# Substitutions in a nanobody against a Herbiconiux protein

The target is a putative transcriptional regulator from Herbiconiux, possibly just one domain of it. The site is largely helical and draws on segments near both ends of the chain.

Target sequence: MGGLPVCDVEVVYSVLGIDPARPELLRTLLALGPTTVEAAARAAGLSDGAALQRDVDELVAAGLVHETADAGERLFTADATAIEAMFHSLWRHIDRFGI

Starting nanobody (VHH): QVQLQESGGGLVQPGGSLRLSCAASGRIFSNSLYSWFRQAPGKEREFVAVAFGLLDFAFYADSVQGRFTVSRDDAKNTVYLQMNSLKPEDTAVYYCAIIELLPSGSFEKYWGQGTQVTVSS

Co-folded model of the target and the binder:
Amino acid sequence: MGGLPVCDVEVVYSVLGIDPARPELLRTLLALGPTTVEAAARAAGLSDGAALQRDVDELVAAGLVHETADAGERLFTADATAIEAMFHSLWRHIDRFGI
Amino acid sequence: QVQLQESGGGLVQPGGSLRLSCAASGRIFSNSLYSWFRQAPGKEREFVAVAFGLLDFAFYADSVQGRFTVSRDDAKNTVYLQMNSLKPEDTAVYYCAIIELLPSGSFEKYWGQGTQVTVSS
């Protein structure tokens, strides 16, 4: 039986999920370093709107993106270490269950 | 349904290089993991490398770290394993696998048939 931890699956799904905007956003944030949602959207070729802001907020809540403030601007930074750890954990899970 | 075919194996001298290819037929999603395994005679299949979809993260077995590199070409639906500084201990049948995360939260794994790599002194 060995059920999957719900939080691990949900974290993977929020990064890899059915919405391709999240992987593209995360890759773009990793490339740019600290940046605004607007700049990241422009670089990723994504629409800057409520849906994208929800994606950013969920990545922050998952601990994969960090928000800071600089001169009144909200800046977001992808946490490469956290993202790598999540994928390593996912890989160990997949390997353990012989999928 | 994804089908995988490895190529690029062969006989090479120690210190040499080979590039393995894994061509996929069918659709590959951006949320797939691309992996390489190997199996030497009389040994269990062992992990070599894994790379993640659109992200530039990859993990390697300690025994190949710094010598092997995974890459991909999305236009060709092909994953590569560049193997440098080859040693006799790298002799094995090399397998690629693609692991697809489905919307249900389950995984689908697809294996290739393998390609022989022989490193002889």

Numbering is sequential along each chain rather than by an antibody scheme. Every substitution is made in the binder, on the current lead, which is the best design so far. All structures and effects here are model predictions, untested by experiment.

## Step 1

If F107→I is introduced into CDR3, binding is predicted to stay about the same. The phenylalanine rests against target L90, I94 and I99. Isoleucine keeps the hydrophobic character and may be an adequate stand-in here, though the variant's pose is uncertain. The starting design remains the lead.

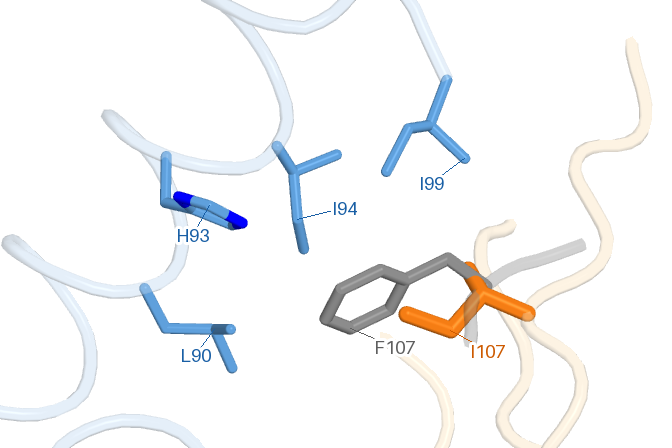
F107→I, overlaid on the earlier pose near target L90, H93, I94 and I99, with the old side chain gray, the new one orange and target residues blue. In every panel, a dashed line is a polar contact in that particular model; a bond that most other predictions lack is treated as absent in the text.

## Step 2

Modeling suggests that, upon S35→T in CDR1 and L101→I in CDR3, the binder retains its affinity. S35 only grazes target W91, and L101 brushes target V12, Y13 and L16. Conservative changes at marginal contacts plausibly matter little, but no reliable pose confirms this. Neither is kept.

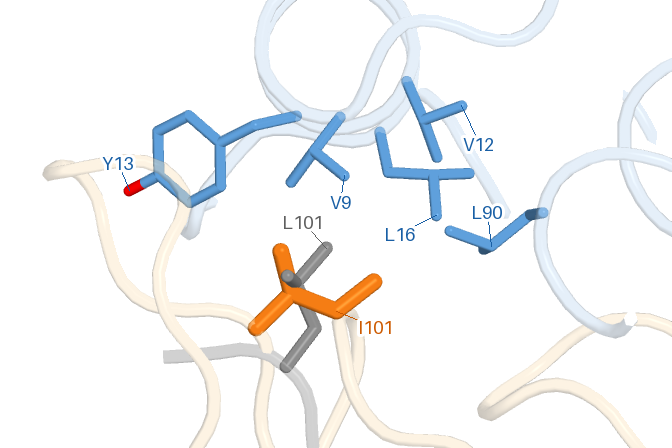
L101→I beside target V9, V12, Y13, L16 and L90.

## Step 3

A quick pass on L102→W and P103→W in CDR3 predicts a binding-neutral pair. L102 makes faint contact with target Y13, while P103 lies against target I18. Two large rings bring no evident benefit, and where they settle is unclear. The lead is unchanged.

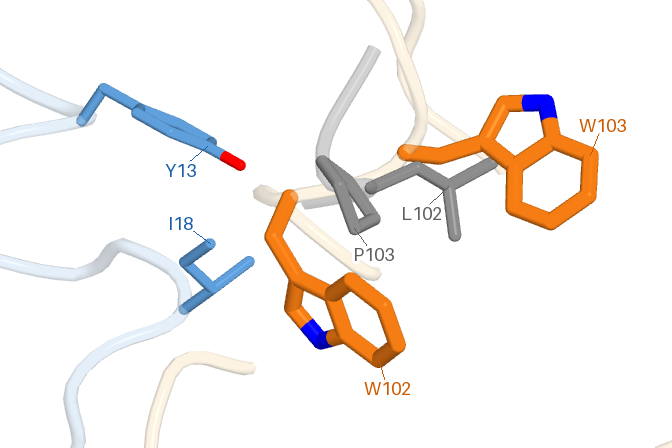
L102→W and P103→W, overlaid on the earlier pose near target Y13 and I18.

## Step 4

Here V50→E in CDR2 and F107→L in CDR3 are examined. Predicted binding is diminished. V50 sits against target W91, and F107 against target L90, I94 and I99. A carboxylate may be costly to bury beside the tryptophan, but the variant cannot be placed reliably and the two effects are not separated. Both are dropped.

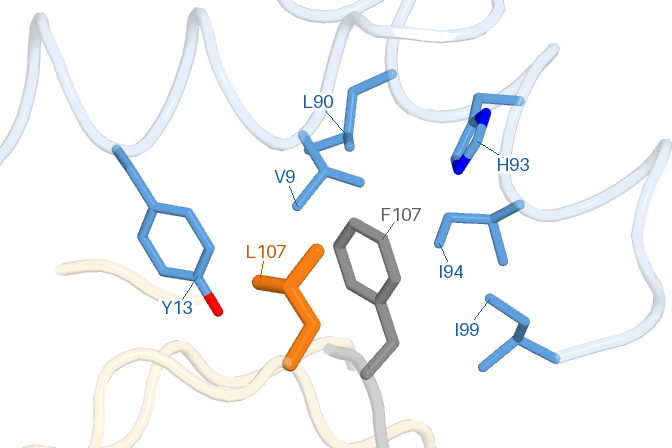
F107→L among target V9, Y13, L90, H93, I94 and I99.

## Step 5

With N31→F in CDR1, F57→R in CDR2 and I99→G in CDR3, binding is expected to weaken. N31 hydrogen-bonds to the backbone of target L16, F57 covers target L30, I83 and E84, and binder I99 meets target W91 and I94. Losing the amide, adding a charge or removing a side chain could each hurt, and the new pose is too uncertain to say which. The lead stays.

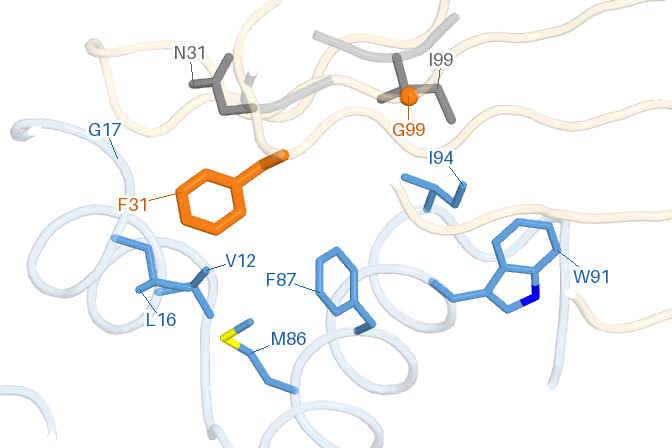
N31→F and I99→G, with target L16, G17, F87, W91 and I94.

## Step 6

Modeling suggests that the binder keeps about the same affinity after I99→N and F107→L in CDR3. N99 still touches target I94 but gives up target W91. L107 also holds target I94, trading target L90 and I99 for V9. The contacts seem to be redistributed without net benefit, and the pair is not adopted.

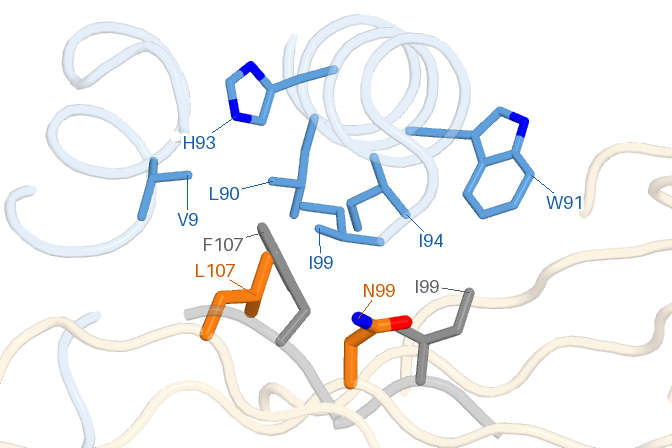
I99→N and F107→L near target V9, L90, W91, I94 and I99.

## Step 7

On a quick pass, G105→T and S106→G in CDR3 seem to help predicted binding. G105 only skims target V9, and S106 has no lasting contact. Now T105 lies against target E10 and Y13, with its backbone hydrogen-bonded to target H93, while the G106 backbone bonds to target Y13. Binder F107 loses target L90.

Threonine supplies surface, and glycine may let the loop turn to present its backbone, though their shares are unresolved. This becomes the current lead.

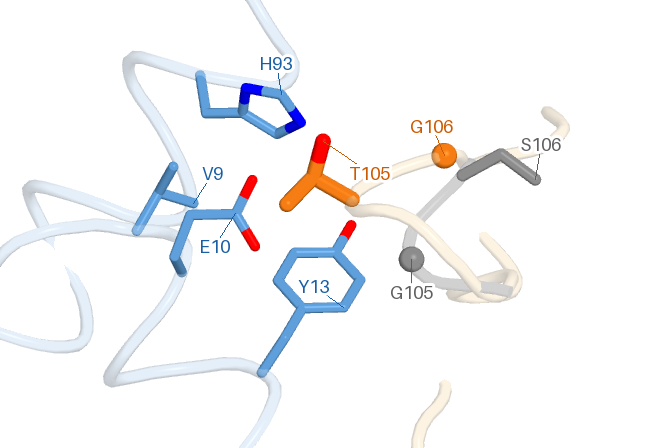
G105→T and S106→G beside target V9, E10, Y13 and H93.

## Step 8

Next come A58→S in CDR2 and K109→I in CDR3. Computed binding is enhanced. Position 58 makes no sustained contact in either form. K109 both touches target I99 and hydrogen-bonds to its backbone, whereas I109 keeps only the packing, a nonpolar match that may offset the lost bond.

Elsewhere, binder N31 recovers its bond to target L16 and binder L33 reaches target W91, while binder F52, F57 and F107 release target P23, L30 and H93, respectively. The gain cannot be assigned to one change, and both carry forward.

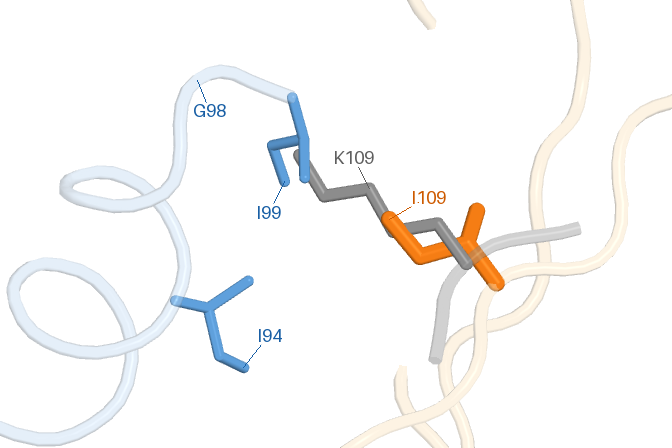
K109→I near target I94, G98 and I99.

## Step 9

If F52→L and F59→H are introduced into CDR2, binding is predicted to improve. L52 preserves the contacts with target L16 and F87, and H59 those with target F87, H88 and W91. Binder L33 and I99 both lose target W91. The contacts do not explain the gain, although histidine offers a flat, more polar ring that may suit a partly exposed position. Both join the lead.

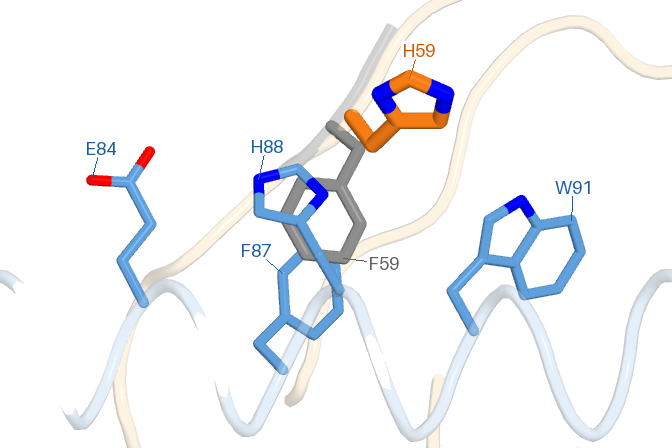
F59→H beside target E84, F87, H88 and W91.

## Step 10

Modeling suggests that, upon G106→Y and F107→L in CDR3, the binder loses much of its affinity. In the lead, the G106 backbone bonds to target Y13, and F107 nestles against target I94, F97 and I99. Tyrosine could disrupt a turn that needs glycine. Leucine at 107 was tolerated in step 6, but with different surroundings, so either may contribute. No dependable pose emerges, and the pair is set aside.

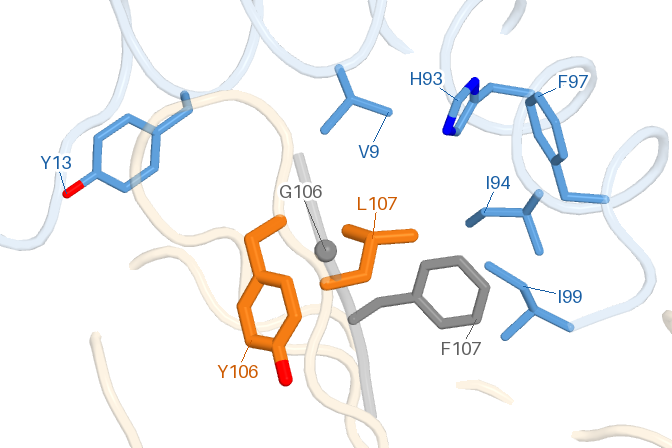
G106→Y and F107→L with target V9, Y13, H93, I94, F97 and I99.

## Step 11

A quick pass on L52→N, F57→L and H59→G in CDR2 predicts badly hurt binding. N52 keeps target F87 but loses target L16. L57 holds target I83 and F87 without E84. G59 forfeits the histidine's contacts with target F87, H88 and W91. Thinner coverage around target F87 probably accounts for the combined loss. None is kept.

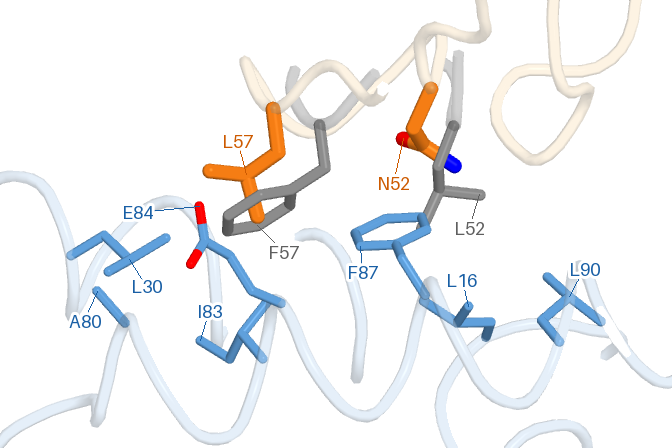
L52→N and F57→L near target L16, L30, I83, E84 and F87.

## Step 12

Here F57→V in CDR2 is examined alone. Predicted binding is enhanced by it. The phenylalanine spans target I83, E84 and F87, while valine concentrates on F87 and binder L55 takes up target I83. Binder N31 stops packing against target L16, and binder H59 against target F87.

Since contacts shrink overall, they do not readily explain the result. A compact side chain may let CDR2 settle more comfortably. V57 enters the lead.

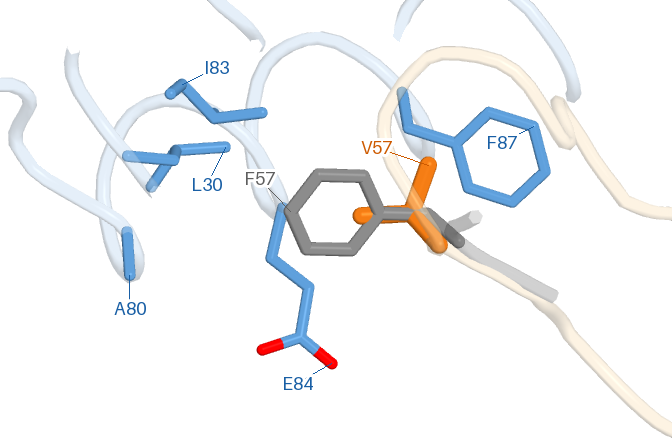
F57→V beside target L30, A80, I83, E84 and F87.

## Step 13

If F107→Y is introduced into CDR3, binding is expected to weaken sharply. The only addition is a hydroxyl on the ring that meets target I94, F97 and I99. The nonpolar residues tried here have sometimes been tolerated, so burying a polar group is a plausible cost, though the variant's placement is unresolved. The lead keeps F107.

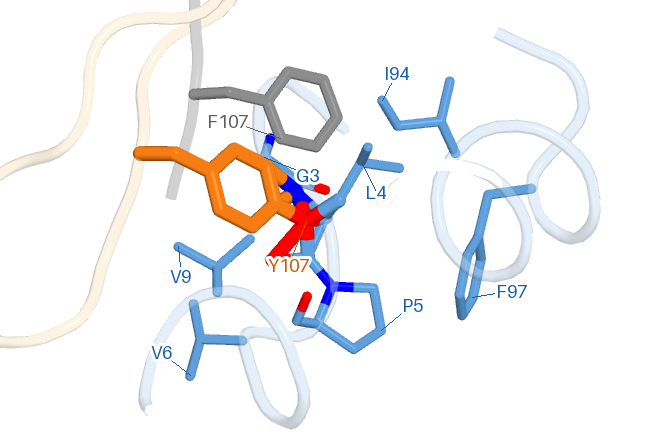
F107→Y with target P5, V6, V9, I94 and F97.

## Step 14

Modeling suggests a large loss of affinity upon L33→E in CDR1 and V57→R in CDR2. L33 lies against target F87 and L90, and V57 against target F87. Both substitutions bring charge to a hydrophobic surface, which probably cannot repay the cost of shedding water. The pose is doubtful and neither effect is isolated. The lead is unchanged.

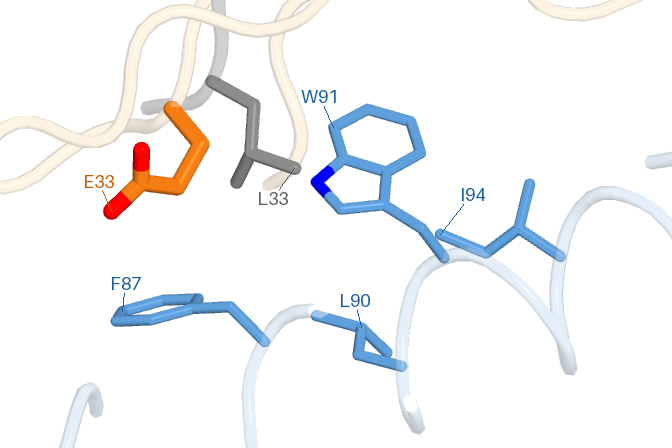
L33→E near target F87, L90, W91 and I94.

## Step 15

On a quick pass, S32→A in CDR1, G53→L in CDR2 and L102→V in CDR3 seem to help computed binding. Positions 32 and 53 have no persistent target contact before or after, and 102 still only grazes target Y13. The gains appear elsewhere: binder N31 meets target P23, binder H59 regains target F87, and binder L101 reaches target G17. The trio may act indirectly, by shaping the loops. All three carry forward.

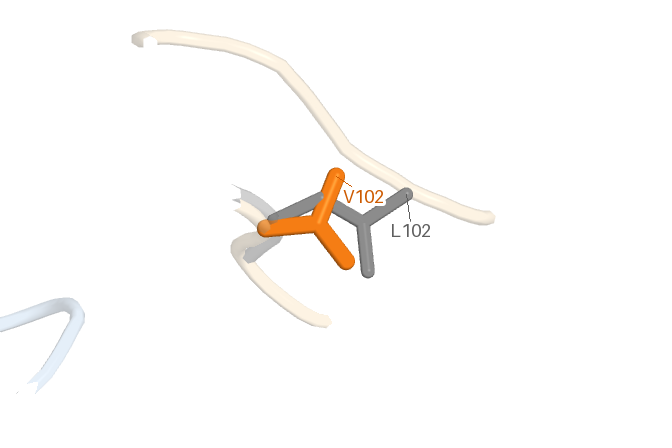
L102→V, with no target residue close enough to be drawn.

## Step 16

Here L33→K in CDR1 and L55→Y in CDR2 are examined. Predicted binding is greatly diminished. L33 contacts target F87 and L90, and L55 fits among target L26, R27 and I83. Both charges tried at 33 now accompany large losses, consistent with a nonpolar preference, but tyrosine could also crowd the space at 55. No trustworthy pose settles the question, and both are discarded.

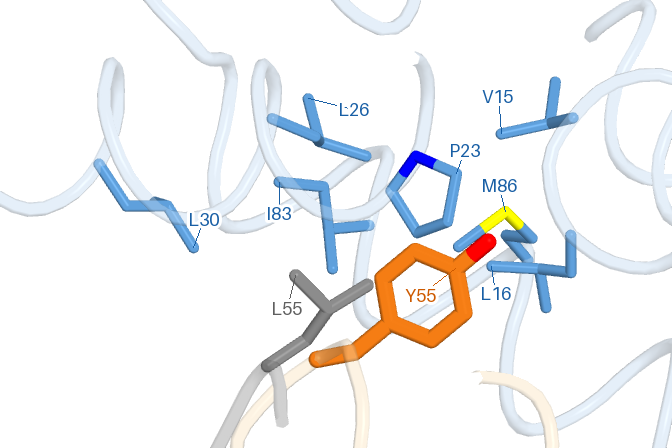
L55→Y, overlaid on the earlier pose near target L16, P23, L26, L30 and I83.

## Step 17

With L54→Q in CDR2 and L101→Q and I109→Y in CDR3, binding is predicted to weaken greatly. The pose shifts. Position 54 trades target R27 for P20 while keeping P23. Q101 abandons the leucine's contacts with target Y13, L16, G17 and L90 for I18 alone, and Y109 stays on target I99.

Binder N31 and L33 form backbone hydrogen bonds to target Y13, and L33 reaches target V9, but N31 loses target L16 and P23, and L33 loses target F87. The new contacts apparently do not replace the hydrophobic packing. The lead stays.

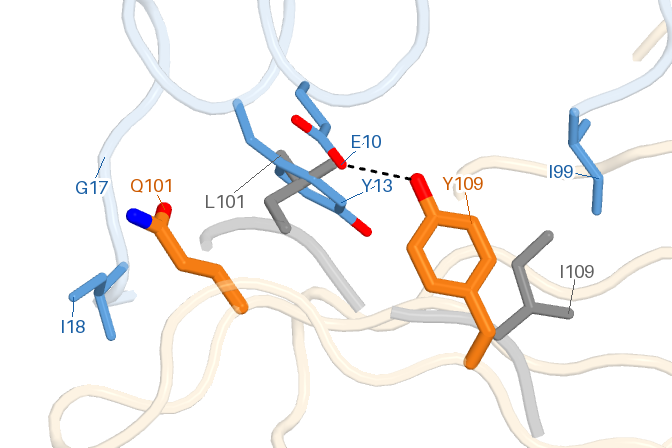
L101→Q and I109→Y, with the old binder overlaid on the new pose, near target E10, Y13, G17, I18 and I99.

## Step 18

Modeling suggests that, upon A51→V in CDR2 and V102→A in CDR3, affinity falls steeply. Both positions remain marginal, 51 by target F87 and 102 by target Y13. Binder V50 gains target F87 as binder L33 and H59 lose it, and binder N31 swaps packing on target P23 for L16. Altered loop support is a possibility, but these contacts hardly explain so large a drop. Neither is adopted.

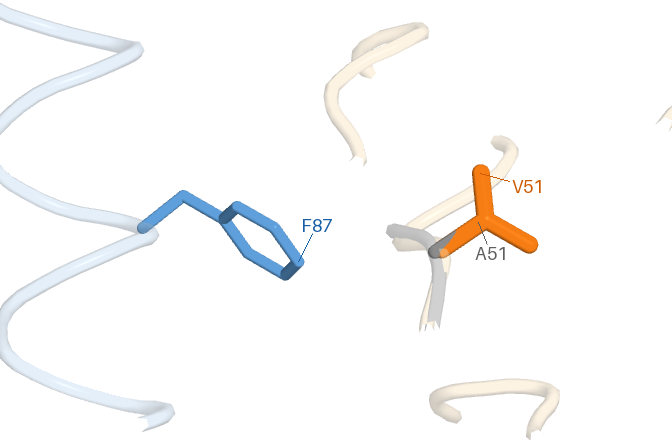
A51→V beside target F87.

## Step 19

A quick pass on I99→M in CDR3 predicts severely hurt binding. Binder I99 rests against target I94. Methionine is also nonpolar but longer and more flexible, so it may fit poorly. Asparagine was tolerated alongside F107→L in an earlier lead, which hints that fit matters more than hydrophobicity here. The variant's pose is uncertain, and isoleucine stays.

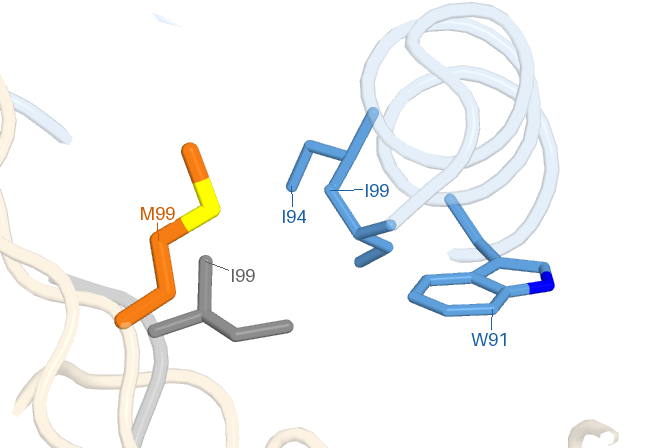
Binder I99→M, overlaid on the earlier pose near target W91, I94 and I99.

## The final design and what the target favors

The best design is the lead from step 15, carrying S32→A, F52→L, G53→L, F57→V, A58→S, F59→H, L102→V, G105→T, S106→G and K109→I. Its predicted binding is far better than the starting design's, and its interface is modeled with confidence.

Final sequence: QVQLQESGGGLVQPGGSLRLSCAASGRIFSNALYSWFRQAPGKEREFVAVALLLLDVSHYADSVQGRFTVSRDDAKNTVYLQMNSLKPEDTAVYYCAIIELVPSTGFEIYWGQGTQVTVSS

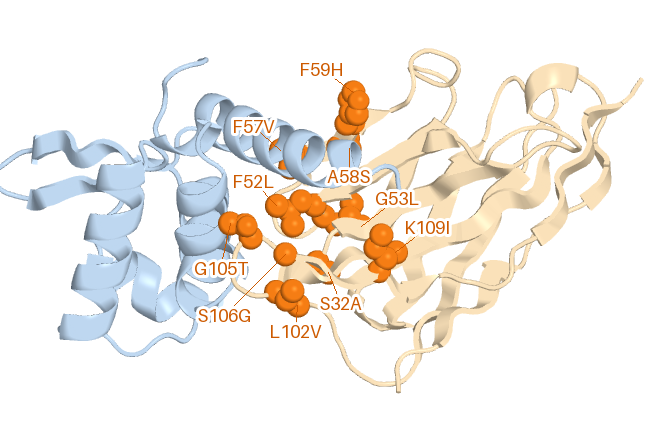
The final complex, with the target pale blue, the binder pale orange and side chains that differ from the start as orange spheres.

The predictions favor close, mostly nonpolar coverage of the target's helices. Target F87 is central, surrounded by binder L33, L52, V57 and H59, with valine preferred to phenylalanine at 57 and a ring at 59 also reaching target H88. Binder F47 and V50 cover target W91. Leucines at binder 54 and 55 cover target P23, L26, R27 and I83, and binder L101 bridges target Y13, L16, G17 and L90. At the target's C-terminal end, binder F107 meets I94, F97 and I99, supported by binder F37, I99 and I109.

The favored hydrogen bonds involve backbone atoms. Binder N31 and R45 bond to the main chain of target L16 and I99, while the backbone of the threonine and glycine at binder 105 and 106 engages target Y13 and H93.

The clearest predicted liabilities are tyrosine at binder 107 and methionine at binder 99, each tested alone. Combined substitutions also argue, less specifically, against charge at binder 33, 50 or 57, polar replacements at 52, 54 or 101, bulky rings at 55 or 106, and removal of the side chain at 59. Overall, the predictions favor snug hydrophobic side chains on loops that keep those backbone bonds in place.